Engineer: Which surface of the target does this binder cover?

Analyst: The target is the ATP-dependent dethiobiotin synthetase BioD from Xanthomonas oryzae pv. oryzae. The binder, a 64-residue minibinder with two helices, lies across a patch formed by an early strand, helix edges and loops near the target's C terminus. All structures and binding outcomes here are computed, and none is measured.

Engineer: The target sequence is: MQPPAFYVTGTDTGIGKTMGSTALLHALRARGHTAVGMKPVASGCERTPQGWRNEDALALQAASNPQPAYATLNPYALPAPLAPELAAADVGVTLSLEPITQAFAQLRAQAEVVVVEGVGGWAAPLSATLDQADLVRALQLPVVLVVGVRLGCINHARLTAAAIAADGLQCIGWIANEVDPQMERVEENIGMLRQRLAMPCWGRIPWRPDAEAAAQAQGLQLPR

The starting binder is: MTEEEIVKENVRGFKRLLKIMVDIHDINKENGTLTPEDEEKFLEIYLEIYAQYKRQERKLKRLQ

Here is the predicted structure of the unmutated complex.
């Protein structure tokens, strides 16, 4: 039996796709599923004795059960924190789908569910000739949208959802990630998102100090 | 892979996806956070995927 998979995209860079992806992994595990994360392309890595490591990819690895090998979950670990095409050019790499599809097949053999995390926002390209939509289409994945809840999020979420649909792909849910502790009327804004988006809310992640550390150390509760 | 093997995997995959969608929906129901809009949209998406599942299931029966 082939496990299902999801592609997790976001409304922008820095809106907490990884918080959404790890929350989803923990939710699936709490319901008795084996679930593994994947970061096909990561730009922004630190050098380690084991090679280049991306912080988001490490968080996905830690939230996985069973835990996959790093090279499998993150086939393109690009050092520079740049657009993927630029980061790849800096190290003489041309991004292609084949290493990603091979790694995905290995992860699919290890767990009931694979959560595949995108880079940047939906429209961020992978290369001069590849968009994220091409990857999602090749893997035949449904899309989950992480919305960074802050001023402007309704516009970004609606534009992103429209772009996914225009690419002929299906968004099946969205996650509210509260990224601004100073935002006024958060409940009203989330209510407006619920009214405007065509897919159900799969939960919300409250803002917390040190949210990355808290998520890694304790796991997030299932989306509410 | 043969066409039959591909369709068998599609049937299994859609069935698992439908189960997971229900599990996520049930989490939100248990938390008391579902709105009528969320429930309606869940049902719409679920039925679209269920229709895809049934098309693959019928195709599988024809190949067997």
């Amino acid at each position: 039996m082939q496990p299902p998979a999801f592609y997790v995209t976001g409304t922008d860079t820095g809106i907490g796709k990884t918080m959404g992806s790890t929350a989803l992994l923990h939710a699936l595990r709490a319901r008795g599923h084996t679930a593994v994360g994947m970061k096909p392309v990561a730009s922004g890595c630190e050098r380690t004795p084991q090679g280049w490591r991306n912080e988001d990819a490490l968080a996905l690895q830690a939230a996985s059960n069973p835990q996959p090998a790093y090279a499998t979950l993150n086939p393109y670990a690009l050092p520079a924190p740049l657009a993927p095409e630029l980061a790849a050019a800096d190290v003489g790499v041309t991004l292609s789908l084949e290493p990603i599809t091979q790694a995905f097949a290995q992860l699919r053999a290890q767990a009931e569910v694979v959560v595949v995390e995108g880079v940047g926002g939906w429209a961020a390209p992978l290369s001069a000739t590849l968009d994220q939509a091409d990857l999602v289409r090749a893997l035949q994945l449904p899309v989950v949208l992480v919305v960074g809840v802050r001023l402007g999020c309704i516009n970004h979420a609606r534009l992103t959802a429209a772009a996914i649909a225009a690419d002929g792909l299906q968004c099946i849910g969205w996650i509210a990630n509260e990224v601004d502790p100073q935002m006024e009327r958060v409940e009203e804004n989330i209510g407006m998102l619920r009214q405007r988006l065509a897919m159900p809310c799969w939960g919300r992640i409250p803002w917390r100090p040190d949210a990355e550390a808290a998520a890694q150390a304790q796991g997030l509760q299932l989306p509410r | 892979m043969t066409e039959e093997e591909i369709v068998k995997e599609n049937v299994r995959g859609f069935k698992r996806l439908l189960k997971i969608m229900v599990d996520i929906h049930d989490i939100n129901k248990e938390n008391g956070t579902l709105t009528p809009e969320d429930e309606e949209k869940f049902l719409e998406i679920y039925l679209e995927i269920y229709a895809q599942y049934k098309r693959q299931e019928r195709k599988l029966k024809r190949l067997q």

What does I20Y, in the first helix, do?

Analyst: Predicted binding is greatly reduced. Binder I20 sits against target F6, L28 and H33, and with tyrosine the model finds no reliable pose. A large ring with a polar tip probably cannot fit where the compact isoleucine does. The start remains the working design.

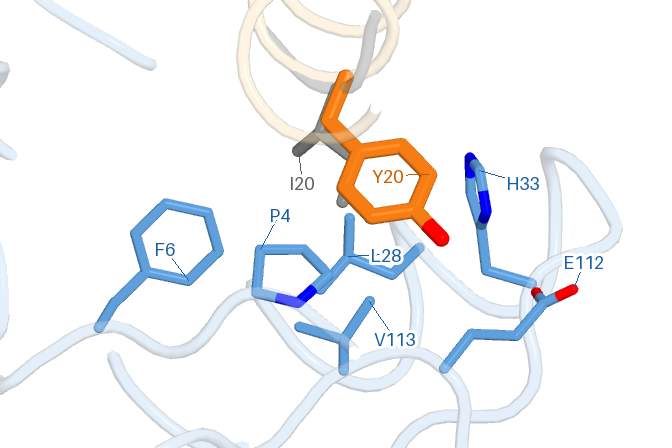
I20Y is overlaid on the earlier pose near target F6, L28 and H33, with the old side chain gray, the new one orange and target residues blue. The close-ups each come from a single predicted structure, whose polar contacts are dashed; the text counts only contacts that most of the models share.

Engineer: And E37Q, in the second helix?

Analyst: Predicted binding is essentially unchanged. Binder E37 only grazes target R194 and Q195, and glutamine makes no lasting contact, so that charge seems to matter little. E37 stays.

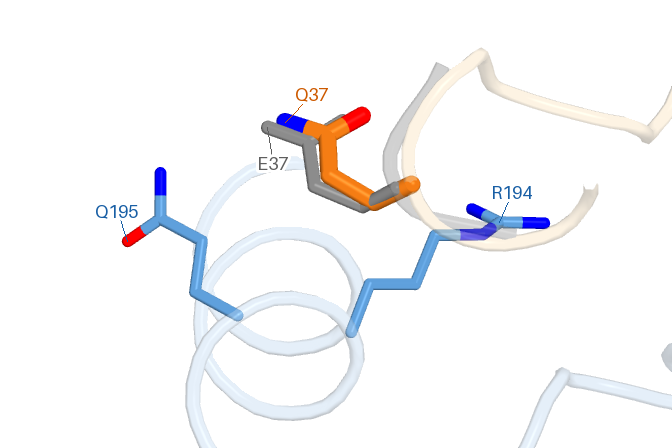
E37Q is shown with target R194 and Q195.

Engineer: How does N28E/E30A fare?

Analyst: It is predicted to bind far more weakly, so it is dropped. Binder N28 hydrogen-bonds to the backbone of target W202, and binder E30 forms a salt bridge with target R31. The mutant has no dependable pose. Glutamate lacks asparagine's hydrogen-bond donor and alanine has no charge, but their effects cannot be separated here.

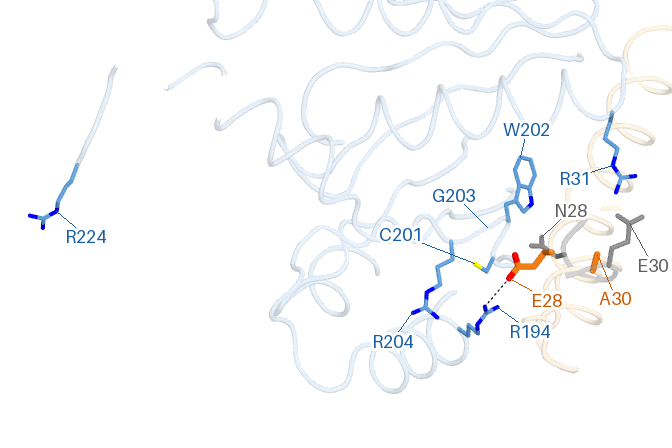
N28E/E30A is shown with target residues including R31 and W202.

Engineer: What about N28F?

Analyst: Predicted binding is reduced, and N28 stays. The phenylalanine rests against target W202, as binder F42 now does, but the backbone hydrogen bond is gone. Binder I20 also loses target L28, and binder N31 loses target R224. The added nonpolar contact apparently does not replace a well-placed amide.

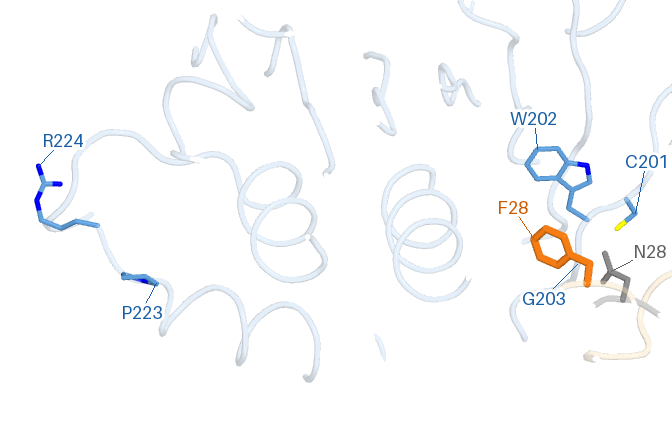
N28F is shown beside target C201, W202 and G203.

Engineer: What happens with I24M/I27L?

Analyst: This mutant is predicted to bind more weakly and is set aside. Methionine keeps the contact that binder I24 has with target W202 and also reaches target L24. However, binder I27 lies against target R31 and L222, whereas leucine only brushes target A27 and L222. Binder N31 again loses target R224. Looser packing at 27 may be responsible, though neither substitution appears alone.

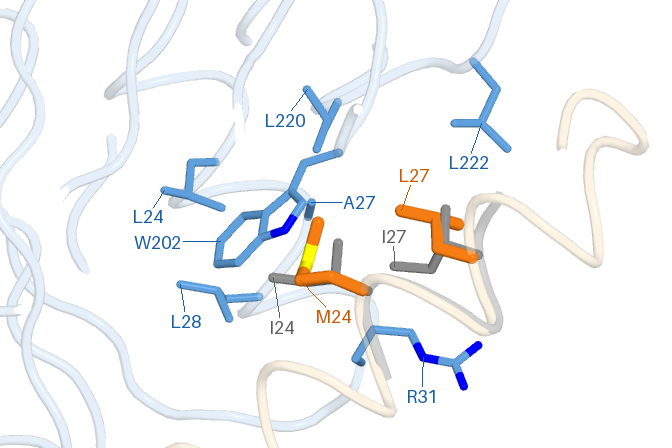
I24M/I27L is shown with target L24, A27, R31, W202 and L222.

Engineer: And I24Y?

Analyst: Predicted binding is sharply reduced, so I24 stays. Isoleucine nestles against target W202, while the tyrosine mutant cannot be placed with confidence. The space probably suits an aliphatic side chain better than a rigid ring bearing a hydroxyl.

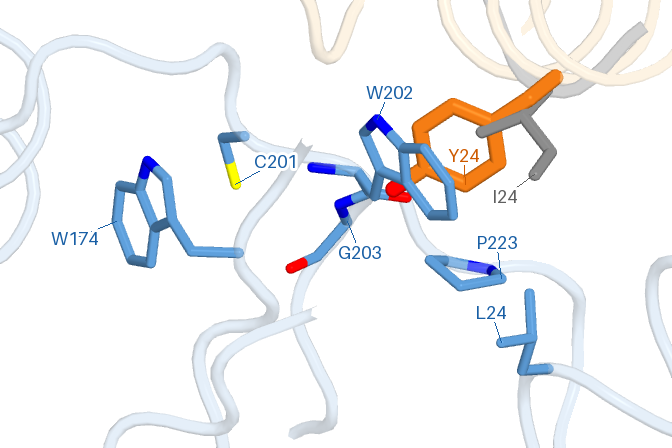
I24Y is superimposed on the earlier pose near target L24, W174 and W202.

Engineer: What comes of E30D/N31Y, at the end of the first helix?

Analyst: The pair is predicted to bind more weakly and is not kept. The shorter aspartate loses the salt bridge to target R31. Tyrosine lies against target Q221, whereas binder N31 touches target R224, and the backbone of binder T33 gains a hydrogen bond to target R194. Either substitution could account for the decline.

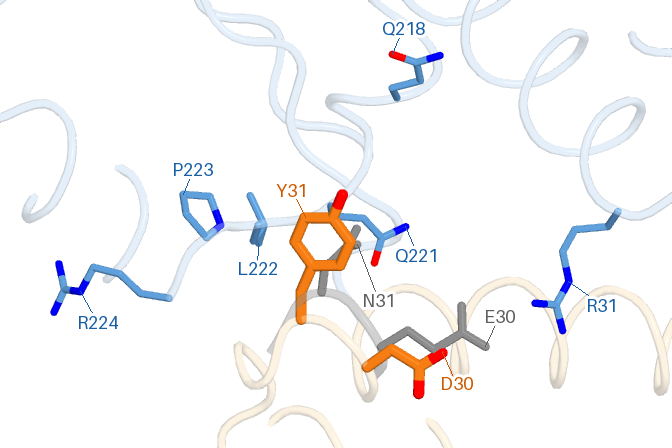
E30D/N31Y is shown with target R31, Q221 and R224.

Engineer: How about E48Q, in the second helix?

Analyst: Predicted binding is improved, and this becomes the working design. Both glutamate and glutamine hydrogen-bond to target Q170, so the contacts alone do not explain the gain. A neutral amide can donate as well as accept hydrogen bonds, and it may cost less to pull away from water.

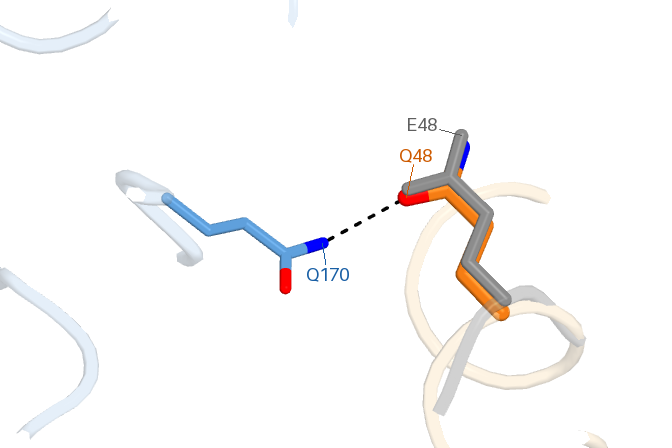
E48Q is shown with target Q170.

Engineer: What does K8R do on that background?

Analyst: It leaves predicted binding about the same. Neither lysine nor arginine at this early position in the first helix holds a contact with the target, and the charge is conserved. The working design still carries only E48Q.

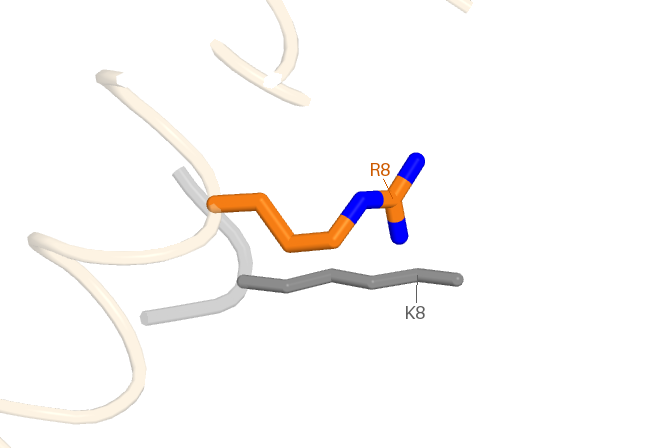
K8R is shown with no target residue near enough to draw.

Engineer: And K8R/H25Y together?

Analyst: This mutant is predicted to bind more tightly, and both substitutions join E48Q in the working design. Neither position steadily touches the target, before or after. Elsewhere, binder M21 and F42 gain contact with target W202, while binder K41 loses a hydrogen bond to the backbone of target Q195. Since K8R alone makes no difference, H25Y is the likelier cause, although it may need its partner. The tyrosine might help settle neighboring binder side chains around the target tryptophan.

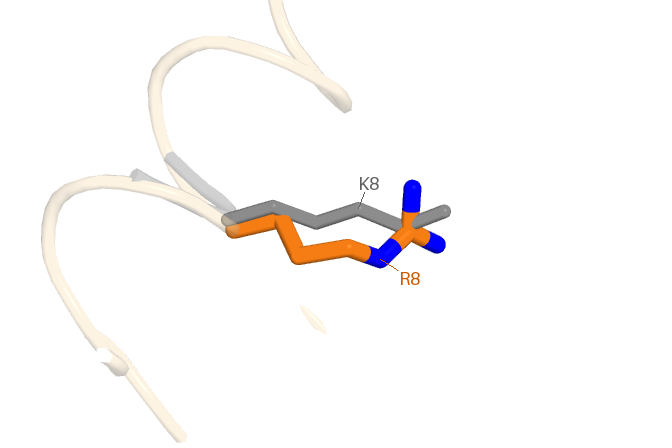
The K8R site of K8R/H25Y is shown, with no target residue within drawing range.

Engineer: What is the result of D38L, in the second helix?

Analyst: Predicted binding is heavily reduced, and D38 is retained. That aspartate forms a salt bridge with target R194, hydrogen-bonds to the backbone of target C201 and rests on target P200. With leucine, no convincing pose emerges. A hydrocarbon side chain can make neither polar interaction, which probably leaves those target groups covered but unsatisfied.

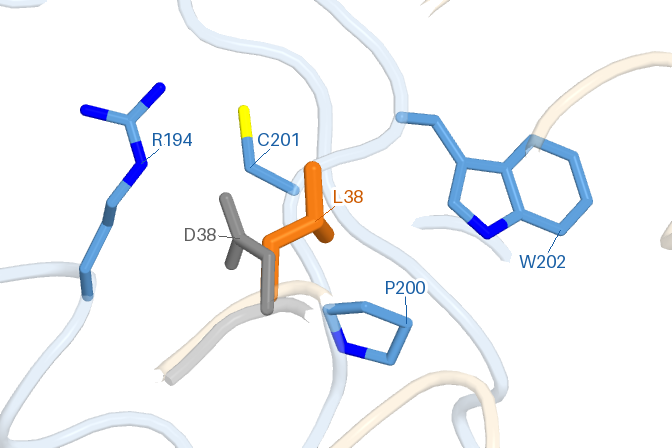
D38L is overlaid on the earlier pose beside target R194, P200 and C201.

Engineer: And E9I, in the first helix?

Analyst: There is no real change in predicted binding. In the working design, binder E9 has no persistent target contact, and isoleucine just skims target R108. The position seems peripheral, and E9 stays.

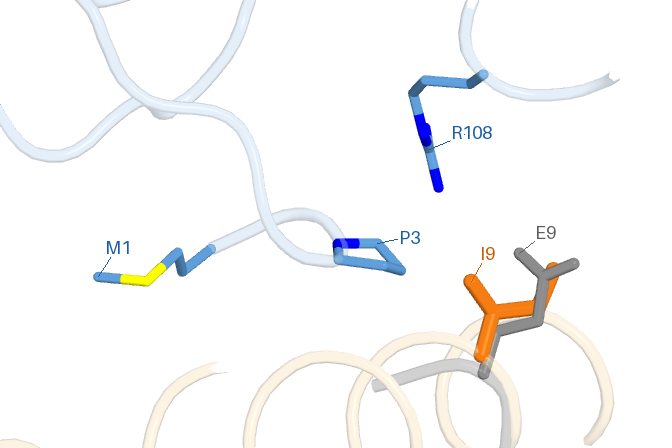
E9I is shown with target M1, P3 and R108.

Engineer: What does F42W do in the second helix?

Analyst: Predicted binding holds level. Tryptophan lies on target P200 and W202 just as phenylalanine does, so the larger ring seems to fit without adding anything useful. The working design keeps F42.

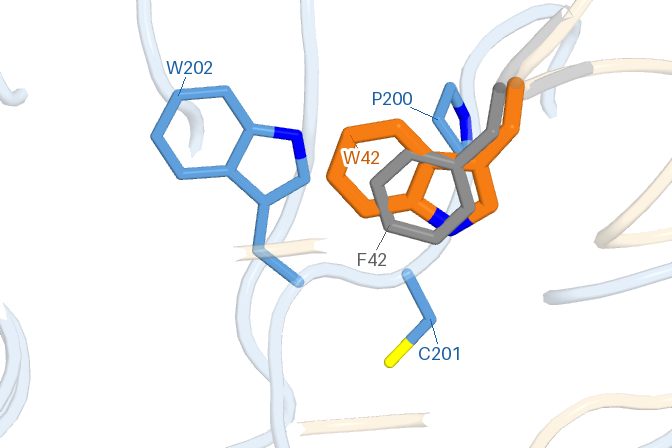
F42W is shown with target P200, C201 and W202.

Engineer: How does D23Q/N31F turn out?

Analyst: It is predicted to bind much more weakly and is discarded. Binder D23 lies against target R31 and hydrogen-bonds to target H33, while binder N31 now only grazes target L220 and Q221. The mutant yields no trustworthy pose. Losing a short acid beside the arginine and histidine could be the cause, but so could the ring at 31, since the mutant with tyrosine there also fares poorly.

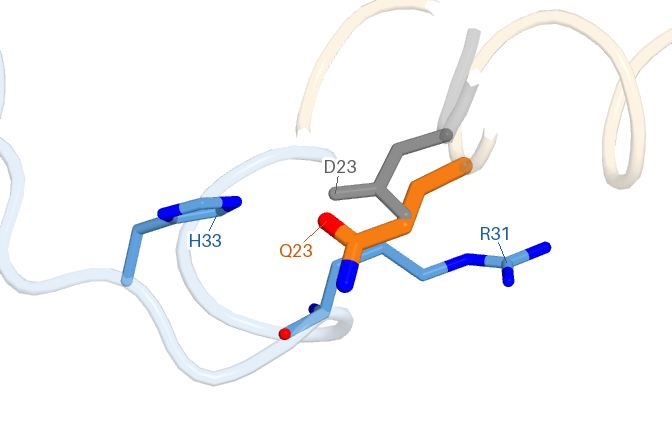
The D23Q site of D23Q/N31F is laid over the earlier pose near target R31 and H33.

Engineer: And F14Y/E30D?

Analyst: Predicted binding is about unchanged, so neither substitution is carried forward. Binder F14 has only a glancing contact with target P3, whereas tyrosine settles against target M1 and P3. Aspartate at 30 again loses the salt bridge to target R31. Either that bridge is dispensable or the tyrosine offsets its loss.

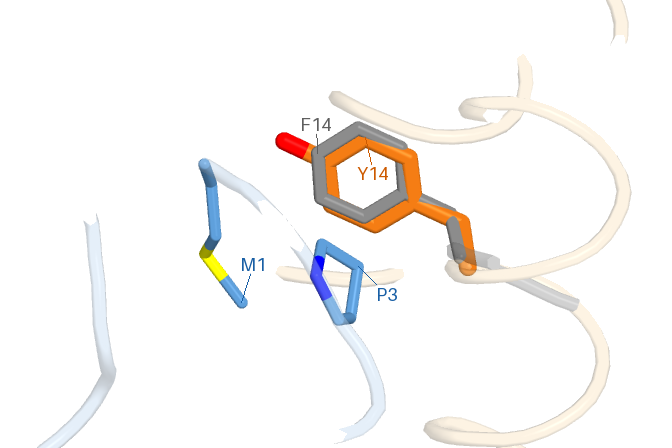
The F14Y site of F14Y/E30D is shown with target M1 and P3.

Engineer: Which design comes out best overall?

Analyst: It is K8R/H25Y/E48Q, which has a confidently modelled interface and is predicted to bind far more tightly than the start. Its sequence is: MTEEEIVRENVRGFKRLLKIMVDIYDINKENGTLTPEDEEKFLEIYLQIYAQYKRQERKLKRLQ

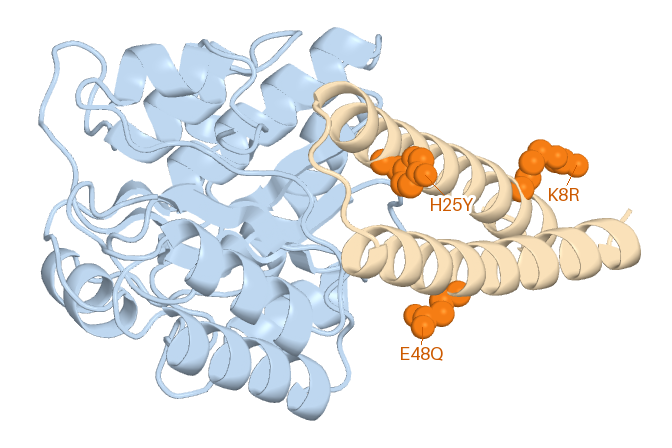
The final complex is shown with the target pale blue, the binder pale orange and the side chains that differ from the start as orange spheres.

Engineer: So what does this target want from a binder?

Analyst: The predictions favor a close-fitting nonpolar core. Binder L17 and I20 cover target F6, with I20 also reaching target L28, H33 and V113. Binder M21, I24 and F42 gather around target W202, and binder I45 meets target I172. Isoleucine suits 20 and 24, while either phenylalanine or tryptophan serves at 42.

Around that core, they favor polar side chains matched to their partners. Binder D38 pairs with target R194 and the C201 backbone, binder N28 with the target W202 backbone, and binder Q48 with target Q170, where the amide does better than the acid. Binder D23 at target H33, binder R16 at target E112 and binder K41 along the backbone of target R194 and L197 also persist, though their individual worth is untested. Tyrosine at 25, alongside arginine at 8, seems to help indirectly, and positions 9 and 37 tolerate the substitutions tried.

The predictions argue against tyrosine at 20 or 24, against nonpolar replacements for N28 or D38 and, less certainly, against aromatic rings at 31.